# Changes to an antibody Fv against HmoB

The target is the bacterial heme-degrading monooxygenase HmoB: MFVTMNRIPVAPEYVQRFEETFRQRARLVDRRPGFVRNLVLRPANPAEEPYVVMTFWESEAHFQDWVNSPGFKEGHAKSSTLPREAFRGPNRLETFEAITDSAQTEH

The starting Fv, with VH and VL each numbered sequentially: VH: QVQLVQSGAEVKKPGASVKVSCKASGYTFTSYFMHWVRQAPGQGLEWMGRINPKSGEAKYAPRLQDRVTMTRDTSTSTVYMELSSLRSEDTAVYYCARLSSSFSNYWGQGTTVTVSS VL: DVVMTQSPLSLPVTLGQPASISCKSSQSLEYEEGLYNLNWFQQRPGQSPRRLIYWATRRDSGVPDRFSGSGSGTDFTLKISRVEAEDVGVYYCMQSLVLPYTFGQGTRLEIK

Computed backbone of the complex, before any changes:
Amino acid sequence: MFVTMNRIPVAPEYVQRFEETFRQRARLVDRRPGFVRNLVLRPANPAEEPYVVMTFWESEAHFQDWVNSPGFKEGHAKSSTLPREAFRGPNRLETFEAITDSAQTEH
Amino acid sequence: QVQLVQSGAEVKKPGASVKVSCKASGYTFTSYFMHWVRQAPGQGLEWMGRINPKSGEAKYAPRLQDRVTMTRDTSTSTVYMELSSLRSEDTAVYYCARLSSSFSNYWGQGTTVTVSS
Amino acid sequence: DVVMTQSPLSLPVTLGQPASISCKSSQSLEYEEGLYNLNWFQQRPGQSPRRLIYWATRRDSGVPDRFSGSGSGTDFTLKISRVEAEDVGVYYCMQSLVLPYTFGQGTRLEIK
Repeated sequence: MFVTMNRIPVAPEYVQRFEETFRQRARLVDRRPGFVRNLVLRPANPAEEPYVVMTFWESEAHFQDWVNSPGFKEGHAKSSTLPREAFRGPNRLETFEAITDSAQTEH
Repeated sequence: QVQLVQSGAEVKKPGASVKVSCKASGYTFTSYFMHWVRQAPGQGLEWMGRINPKSGEAKYAPRLQDRVTMTRDTSTSTVYMELSSLRSEDTAVYYCARLSSSFSNYWGQGTTVTVSS
Repeated sequence: DVVMTQSPLSLPVTLGQPASISCKSSQSLEYEEGLYNLNWFQQRPGQSPRRLIYWATRRDSGVPDRFSGSGSGTDFTLKISRVEAEDVGVYYCMQSLVLPYTFGQGTRLEIK
């Protein structure tokens, strides 16, 4: 299981526009080979903490294929309607390989 | 420890084919793309393509697409690159590489292919 | 294809001095806001390439902190704060946003 966490520092006045944009964007990724799940997490304190977009993939190769795909470009074209001021700083992408999975997809 | 071990040097005539192997160890072979990159003498790096070791699906640089084939054998954790209709300009060192956007990259030791008449 | 253009192509440097290498892409390498699919590789004489930097700014594991990457959009820079003898080699930028992946021409770093 390969997991990405994209930490997005959203300005408080843009929270509603951000959430609507990412509901639409998530629909493009959920049809990709190897896609498992996507969560857009609202922080408890948006003024100090970023939103987190979590995406679960069967493998790192599936994530890399998504990044290089046309569907990725279409999702970014839609999200480009948010102005620079919607963000309090750059995104921080973190990536992980799961060492345990309670859904029991081991072996 | 991750290792990528390639087959030995080859000398070929124009019009022949060459098949280079790359054996992977120390990681989950089917979870990462394997890439091939070549370097002509005194020249820069050229990406040739990549293969998904789980599905066997490959994508190639358009310039080479009609002459290159990448395959794998999951039982031996080995990837193969075959280049056909060889020309003198195909003389190069050929590398296999695990190019991850997130985790460490690993490169094979390189395989020298010389095409001469 | 995305064209990657490096400058300079030859970079003689005095030991202990800084070095800077520019890489320009023919189109934006933005993956997401502030995240760019730009990589830097080092190739020492007679060796396989080694990744130094990924996502434009992140050092790969085991890369000394004298190496740093910066840039955005189409303009990227690799810096070496103090050049050491082991830094001799050729440096390549590579974009990994769209297929085919493409490299810059390379910058040969030498000690003068």

All structures and outcomes here are computed predictions rather than measurements, and real binding may differ.

## 1. VL Leu35 to Gln and VL Val98 to Asn

VL Leu35 in CDR-L1 rests against target Asn91 and Leu93, while VL Val98 in CDR-L3 grazes target Asn68 and Lys73. Given both changes, the model expects much the same binding, so neither is kept. Gln35 retains only the Leu93 contact and Asn98 hydrogen-bonds to Lys73, so a loss and a gain may cancel.

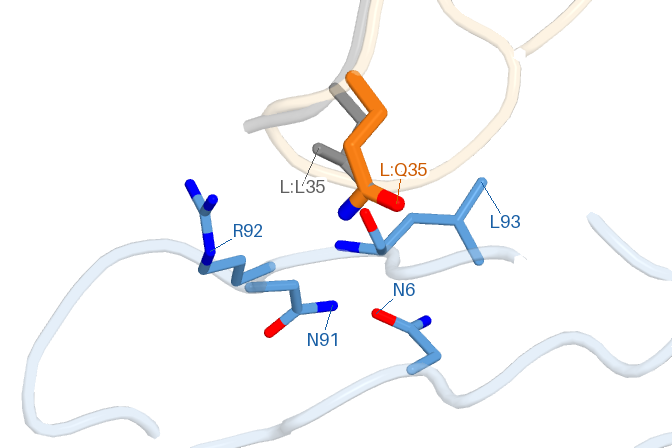
VL Leu35 (gray) to Gln (orange), with target Asn6, Asn91, Arg92 and Leu93 in blue. The close-ups each come from a single predicted structure, whose polar contacts are dashed; the text goes by what most predictions agree on, which may be fewer bonds.

## 2. VH Ser101 to Phe

VH Ser101 in CDR-H3 hydrogen-bonds to target Glu60 through both backbone and side chain. The change raises predicted affinity and enters the parent sequence. Phe101 keeps the backbone bond and lays its ring against target Phe63, Gln64 and Val67. Covering this largely nonpolar helical patch probably outweighs the lost hydroxyl bond.

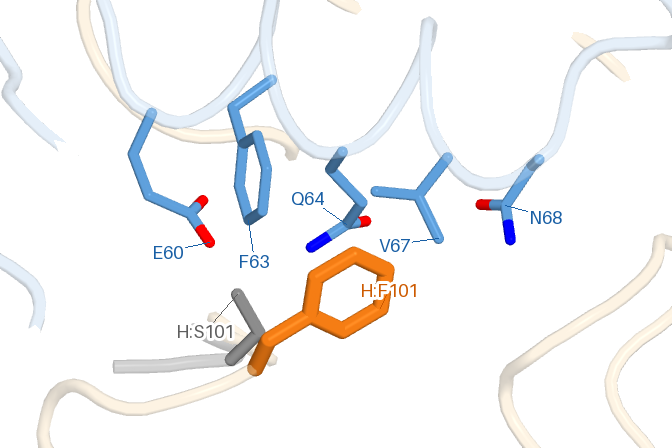
VH Ser101 to Phe, with target Glu60, Phe63, Gln64 and Val67.

## 3. VH Ser100 to Lys

Neighboring VH Ser100 also hydrogen-bonds to target Glu60. In this variant, predicted recognition is far poorer, and serine stays. The model cannot place the complex reliably, leaving no new contacts to read. Although lysine complements glutamate in charge, there may be no room for it.

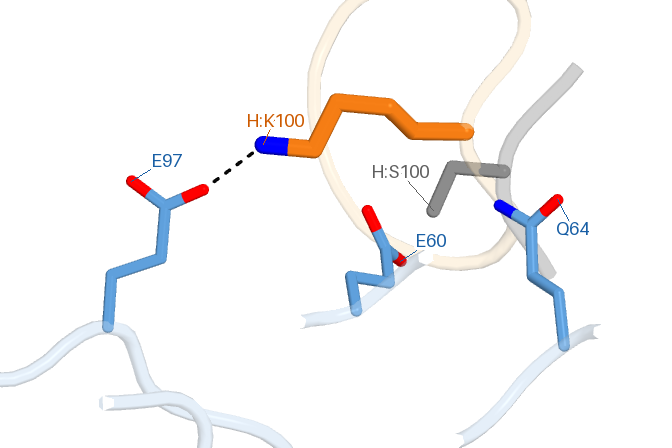
VH Ser100 to Lys, with target Glu60, Gln64 and Glu97.

## 4. VL Val98 to Thr

VL Val98 makes only glancing contact with target Asn68. With threonine, the model expects essentially unaltered binding, and valine stays. The similarly shaped Thr98 is just as peripheral, and its hydroxyl apparently finds no partner on the target.

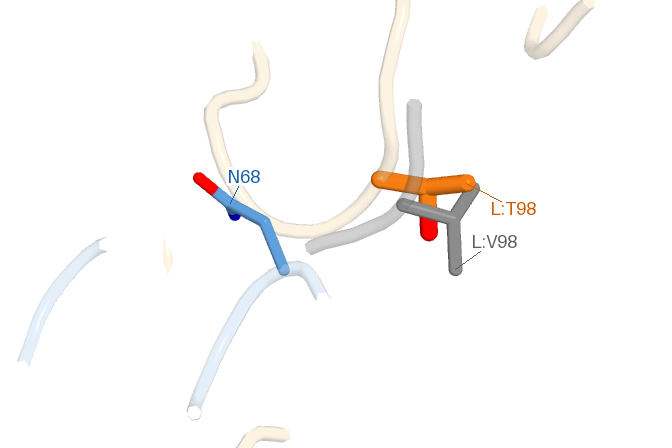
VL Val98 to Thr, with target Asn68.

## 5. VH Phe101 to Tyr

VH Phe101 covers target Phe63, Gln64 and Val67, with its backbone bonded to Glu60. The change leaves predicted affinity about level and is not kept. Tyr101 preserves these contacts and adds a hydrogen bond to target Asn68, which may only repay the cost of stripping water from the hydroxyl.

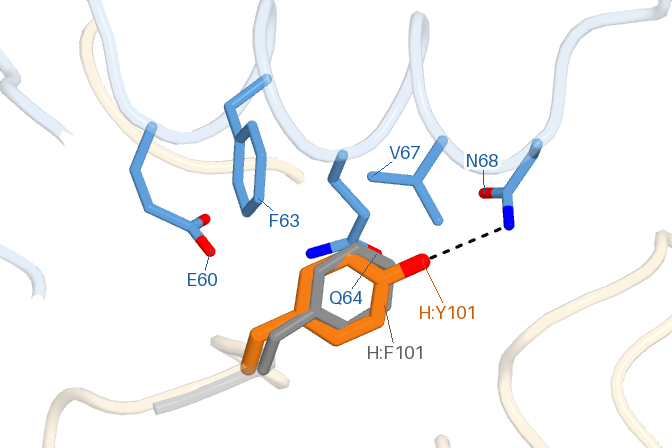
VH Phe101 to Tyr, with target Phe63, Gln64, Val67 and Asn68.

## 6. VL Leu35 to Ser

VL Leu35 leans on target Asn91 and Leu93. In the serine variant, modelled recognition is intact but no better, so leucine remains. Ser35 scarcely reaches either residue, while hydrogen bonds appear from VL Glu33 to target Asn91 and from VH Ser102 to target Thr95. These may compensate, or leucine's packing may matter little.

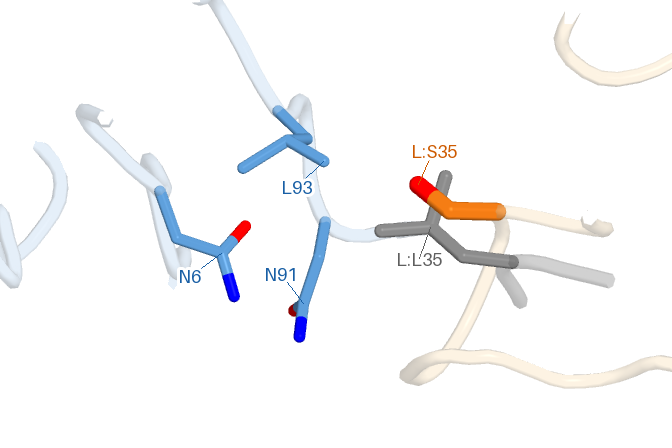
VL Leu35 to Ser, with target Asn6, Asn91 and Leu93.

## 7. VH Arg50 to Asp and VH Phe103 to Trp

VH Arg50 in CDR-H2 forms a salt bridge with target Asp65 and hydrogen bonds with Gln64 and Asn68. VH Phe103 in CDR-H3 sits against target Phe2, Glu60, Phe96 and Glu97. Given this pair, the model expects greatly diminished binding, and both are dropped.

Trp103 keeps the same partners, but Asp50 has no stable hold on the target. Putting a negative charge near Asp65 is the likelier cause, though the variant does not separate the two changes.

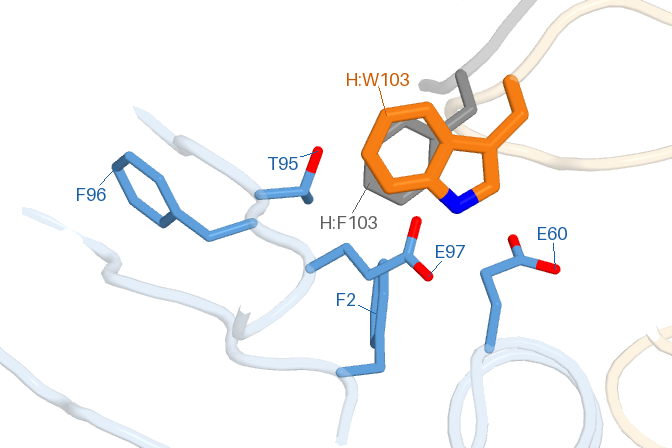
VH Phe103 to Trp, with target Phe2, Glu60, Phe96 and Glu97.

## 8. VH Phe101 to Pro

VH Phe101 combines ring packing on the target helix with a backbone bond to Glu60. The change lowers predicted affinity, so phenylalanine stays. Pro101 touches target Glu60, Phe63 and Gln64, but loses Val67 and the bond. Proline's missing amide hydrogen and shorter reach are plausible reasons.

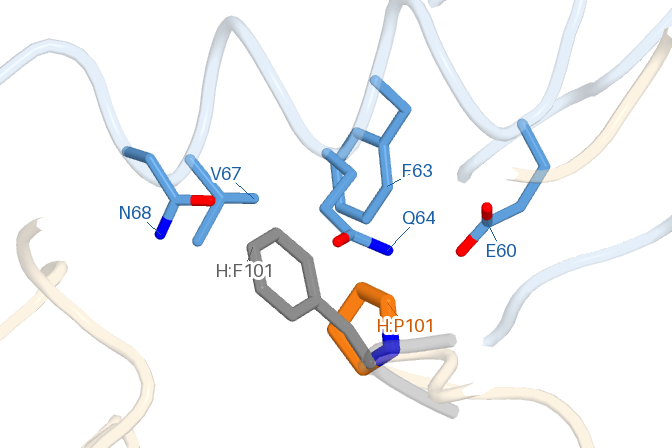
VH Phe101 to Pro, with target Glu60, Phe63, Gln64 and Val67.

## 9. VH Phe101 to Tyr, VH Ser102 to Leu and VL Trp55 to Ile

VH Phe101 lies on the target helix, while VH Ser102 and VL Trp55 in CDR-L2 meet a target strand at Thr95 and Leu93, respectively. In this variant, predicted recognition is poorer, and the parent sequence stands.

Tyr101 loses the contact with target Gln64, Leu102 spreads across target Leu93, Glu94 and Thr95, and Ile55 makes no lasting contact. Since tyrosine alone is tolerated, suspicion falls on the bulkier leucine, the missing tryptophan ring or the combination.

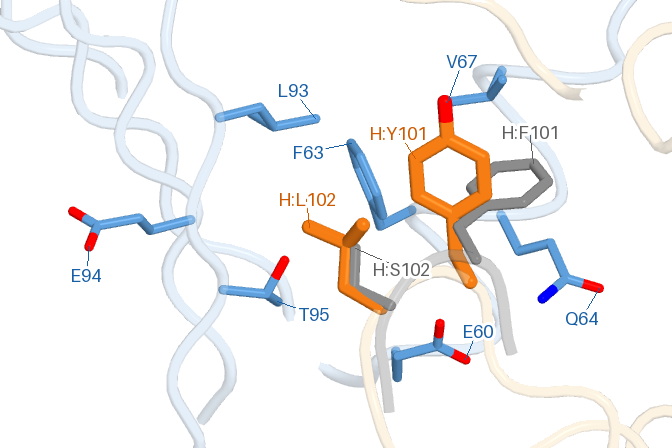
VH Phe101 to Tyr and VH Ser102 to Leu, with target Phe63, Val67, Leu93, Glu94 and Thr95.

## 10. VH Lys59 to Arg

VH Lys59 in CDR-H2 forms a salt bridge with target Asp65. Given arginine, the model expects similar binding, and lysine is retained. Arg59 does not engage the target consistently, suggesting that this bridge contributes little.

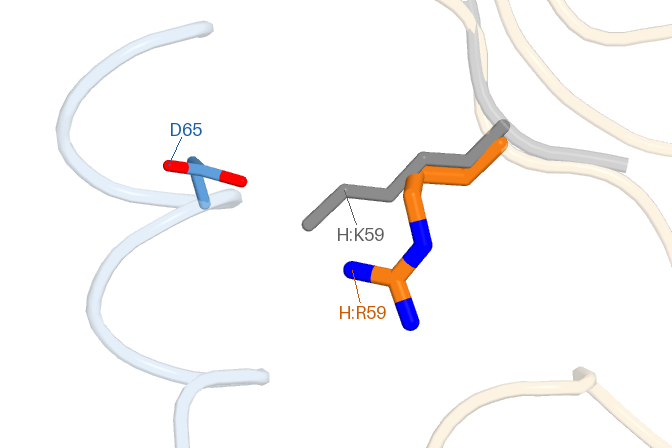
VH Lys59 to Arg, with target Asp65.

## 11. VL Glu32 to Ser

VL Glu32 in CDR-L1 hydrogen-bonds to target Asn6 and Asn91 and forms a salt bridge with Arg25. The change raises predicted affinity and is carried forward.

Ser32 gives up Arg25 but keeps both hydrogen bonds. Next door, VL Glu33 gains a salt bridge with target Arg84 and a backbone bond with Asn91. The smaller residue probably lets the loop settle more favorably.

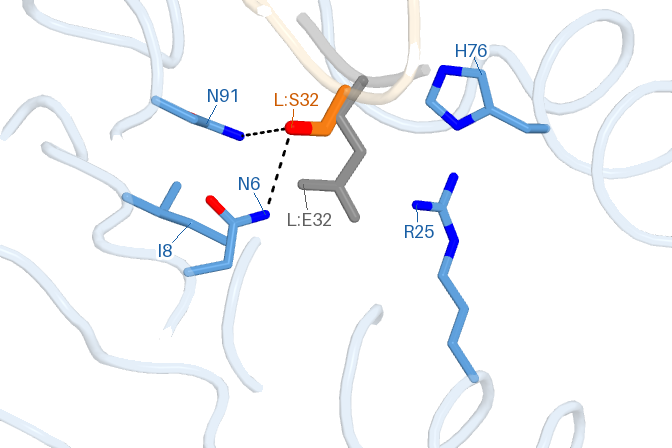
VL Glu32 to Ser, with target Asn6, Arg25 and Asn91.

## 12. VH Phe33 to Leu and VH Asn52 to Met

VH Phe33 in CDR-H1 covers target Ala61, Gln64 and Asp65, whereas VH Asn52 in CDR-H2 has no regular target partner. In this variant, modelled recognition is better, and both changes join the parent sequence.

Leu33 loses Asp65, while Met52 stretches across target Ala61, His62 and Asp65. VH Arg50 loses its hydrogen bonds and VH Lys59 its salt bridge. Methionine's packing may outweigh these losses, but neither change is tested alone.

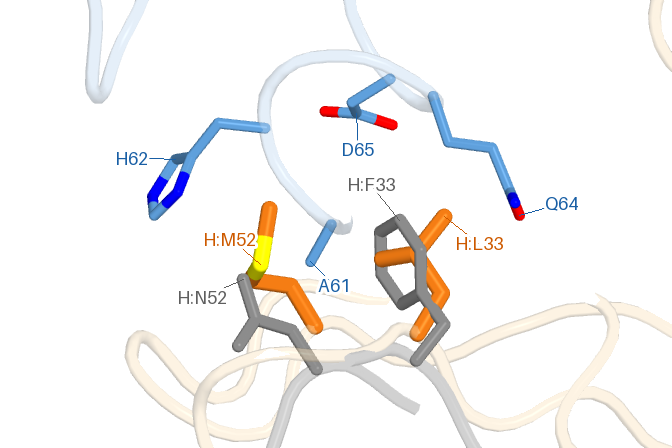
VH Phe33 to Leu and VH Asn52 to Met, with target Ala61, His62, Gln64 and Asp65.

## 13. VH Leu33 to Phe, VL Leu35 to Val and VL Asn37 to Phe

VH Leu33 touches target Ala61 and Gln64. In CDR-L1, VL Leu35 lies along target Asn91, Arg92 and Leu93, and VL Asn37 just brushes target Val67. Given all three changes, the model expects improved binding, and they are kept.

The restored Phe33 regains Asp65, and VH Arg50 recovers its hydrogen bonds. Val35 holds Asn91 and Leu93, while Phe37 spans Val67 and Leu93. This nonpolar bridge between helix and strand plausibly helps, though its share of the gain is unknown.

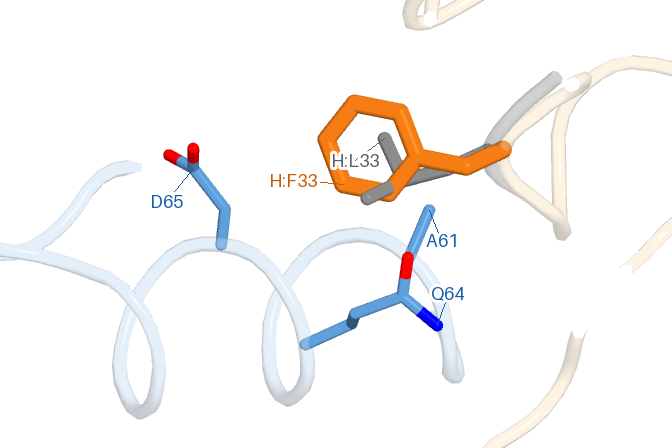
VH Leu33 to Phe, with target Ala61, Gln64 and Asp65.

## 14. VL Glu30 to Asp

VL Glu30 in CDR-L1 makes no persistent contact with the target. Shortening it leaves predicted affinity about the same, so glutamate stays. Asp30 hydrogen-bonds to target His76 through backbone and side chain, but these bonds may simply replace ones to water.

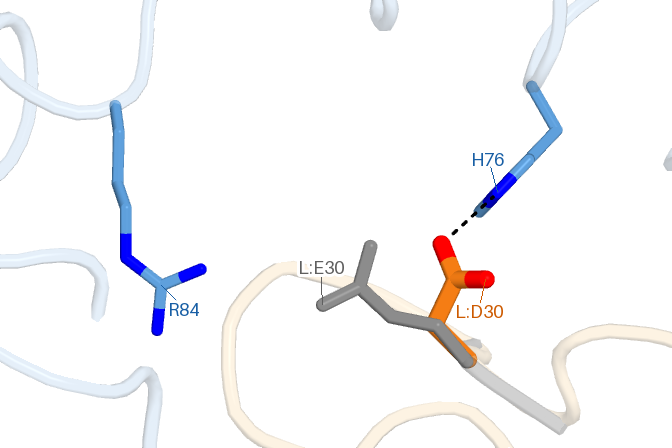
VL Glu30 to Asp, with target His76 and Arg84.

## 15. VL Arg58 to Leu

VL Arg58 in CDR-L2 bonds to the backbone of target Leu93 while lying against the like-charged target Arg92. In the leucine variant, predicted recognition is essentially unchanged, and arginine stays. Leu58 falls out of regular contact, so relief of repulsion may offset the lost bond and packing.

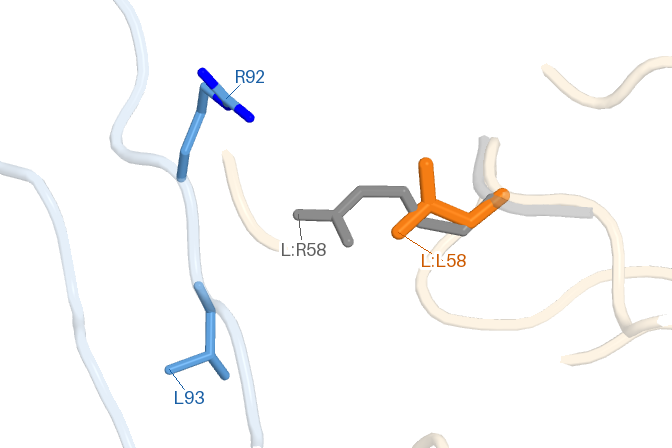
VL Arg58 to Leu, with target Arg92 and Leu93.

## What HmoB wants from a binder

The best design overall is variant 13: VH: QVQLVQSGAEVKKPGASVKVSCKASGYTFTSYFMHWVRQAPGQGLEWMGRIMPKSGEAKYAPRLQDRVTMTRDTSTSTVYMELSSLRSEDTAVYYCARLSFSFSNYWGQGTTVTVSS VL: DVVMTQSPLSLPVTLGQPASISCKSSQSLEYSEGVYFLNWFQQRPGQSPRRLIYWATRRDSGVPDRFSGSGSGTDFTLKISRVEAEDVGVYYCMQSLVLPYTFGQGTRLEIK

It carries VH Asn52 to Met, VH Ser101 to Phe, VL Glu32 to Ser, VL Leu35 to Val and VL Asn37 to Phe, and its predicted binding is far better than that of the starting Fv.

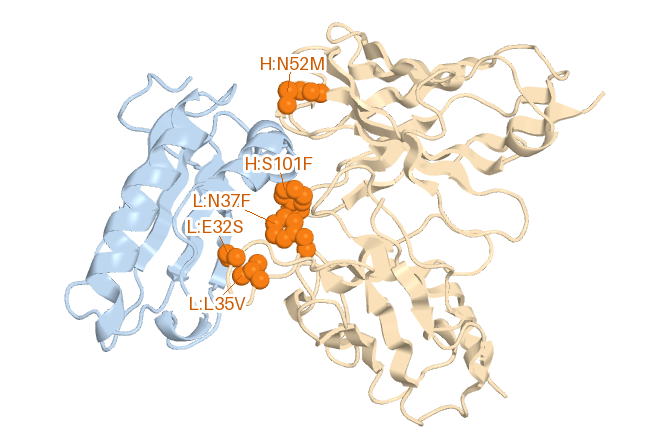
The final complex, with the target pale blue, the binder pale orange and side chains that differ from the start as orange spheres.

The predictions favor nonpolar cover over the target helix from Glu60 to Asn68 and the strand around Leu93. VH 101 does best with an aromatic ring, Phe or Tyr, and a backbone free to bond to target Glu60. VH Phe33, VH Met52 and VL Phe37 extend that cover, although their support comes from combined changes, as does the case for keeping VL Trp55.

Around this packing, the model favors small hydrogen-bonding side chains, with serine at VH 100 facing target Glu60 and at VL 32 facing target Asn6 and Asn91. It probably also prefers arginine at VH 50, opposite target Asp65. VH 59 and VL 30, 35, 58 and 98 tolerate the changes tried, and an extra hydrogen bond need not improve predicted binding.

The predictions argue against lysine at VH 100 and proline at VH 101 and, less directly, against an acidic residue at VH 50 or pairing a bulkier VH 102 with loss of the ring at VL 55.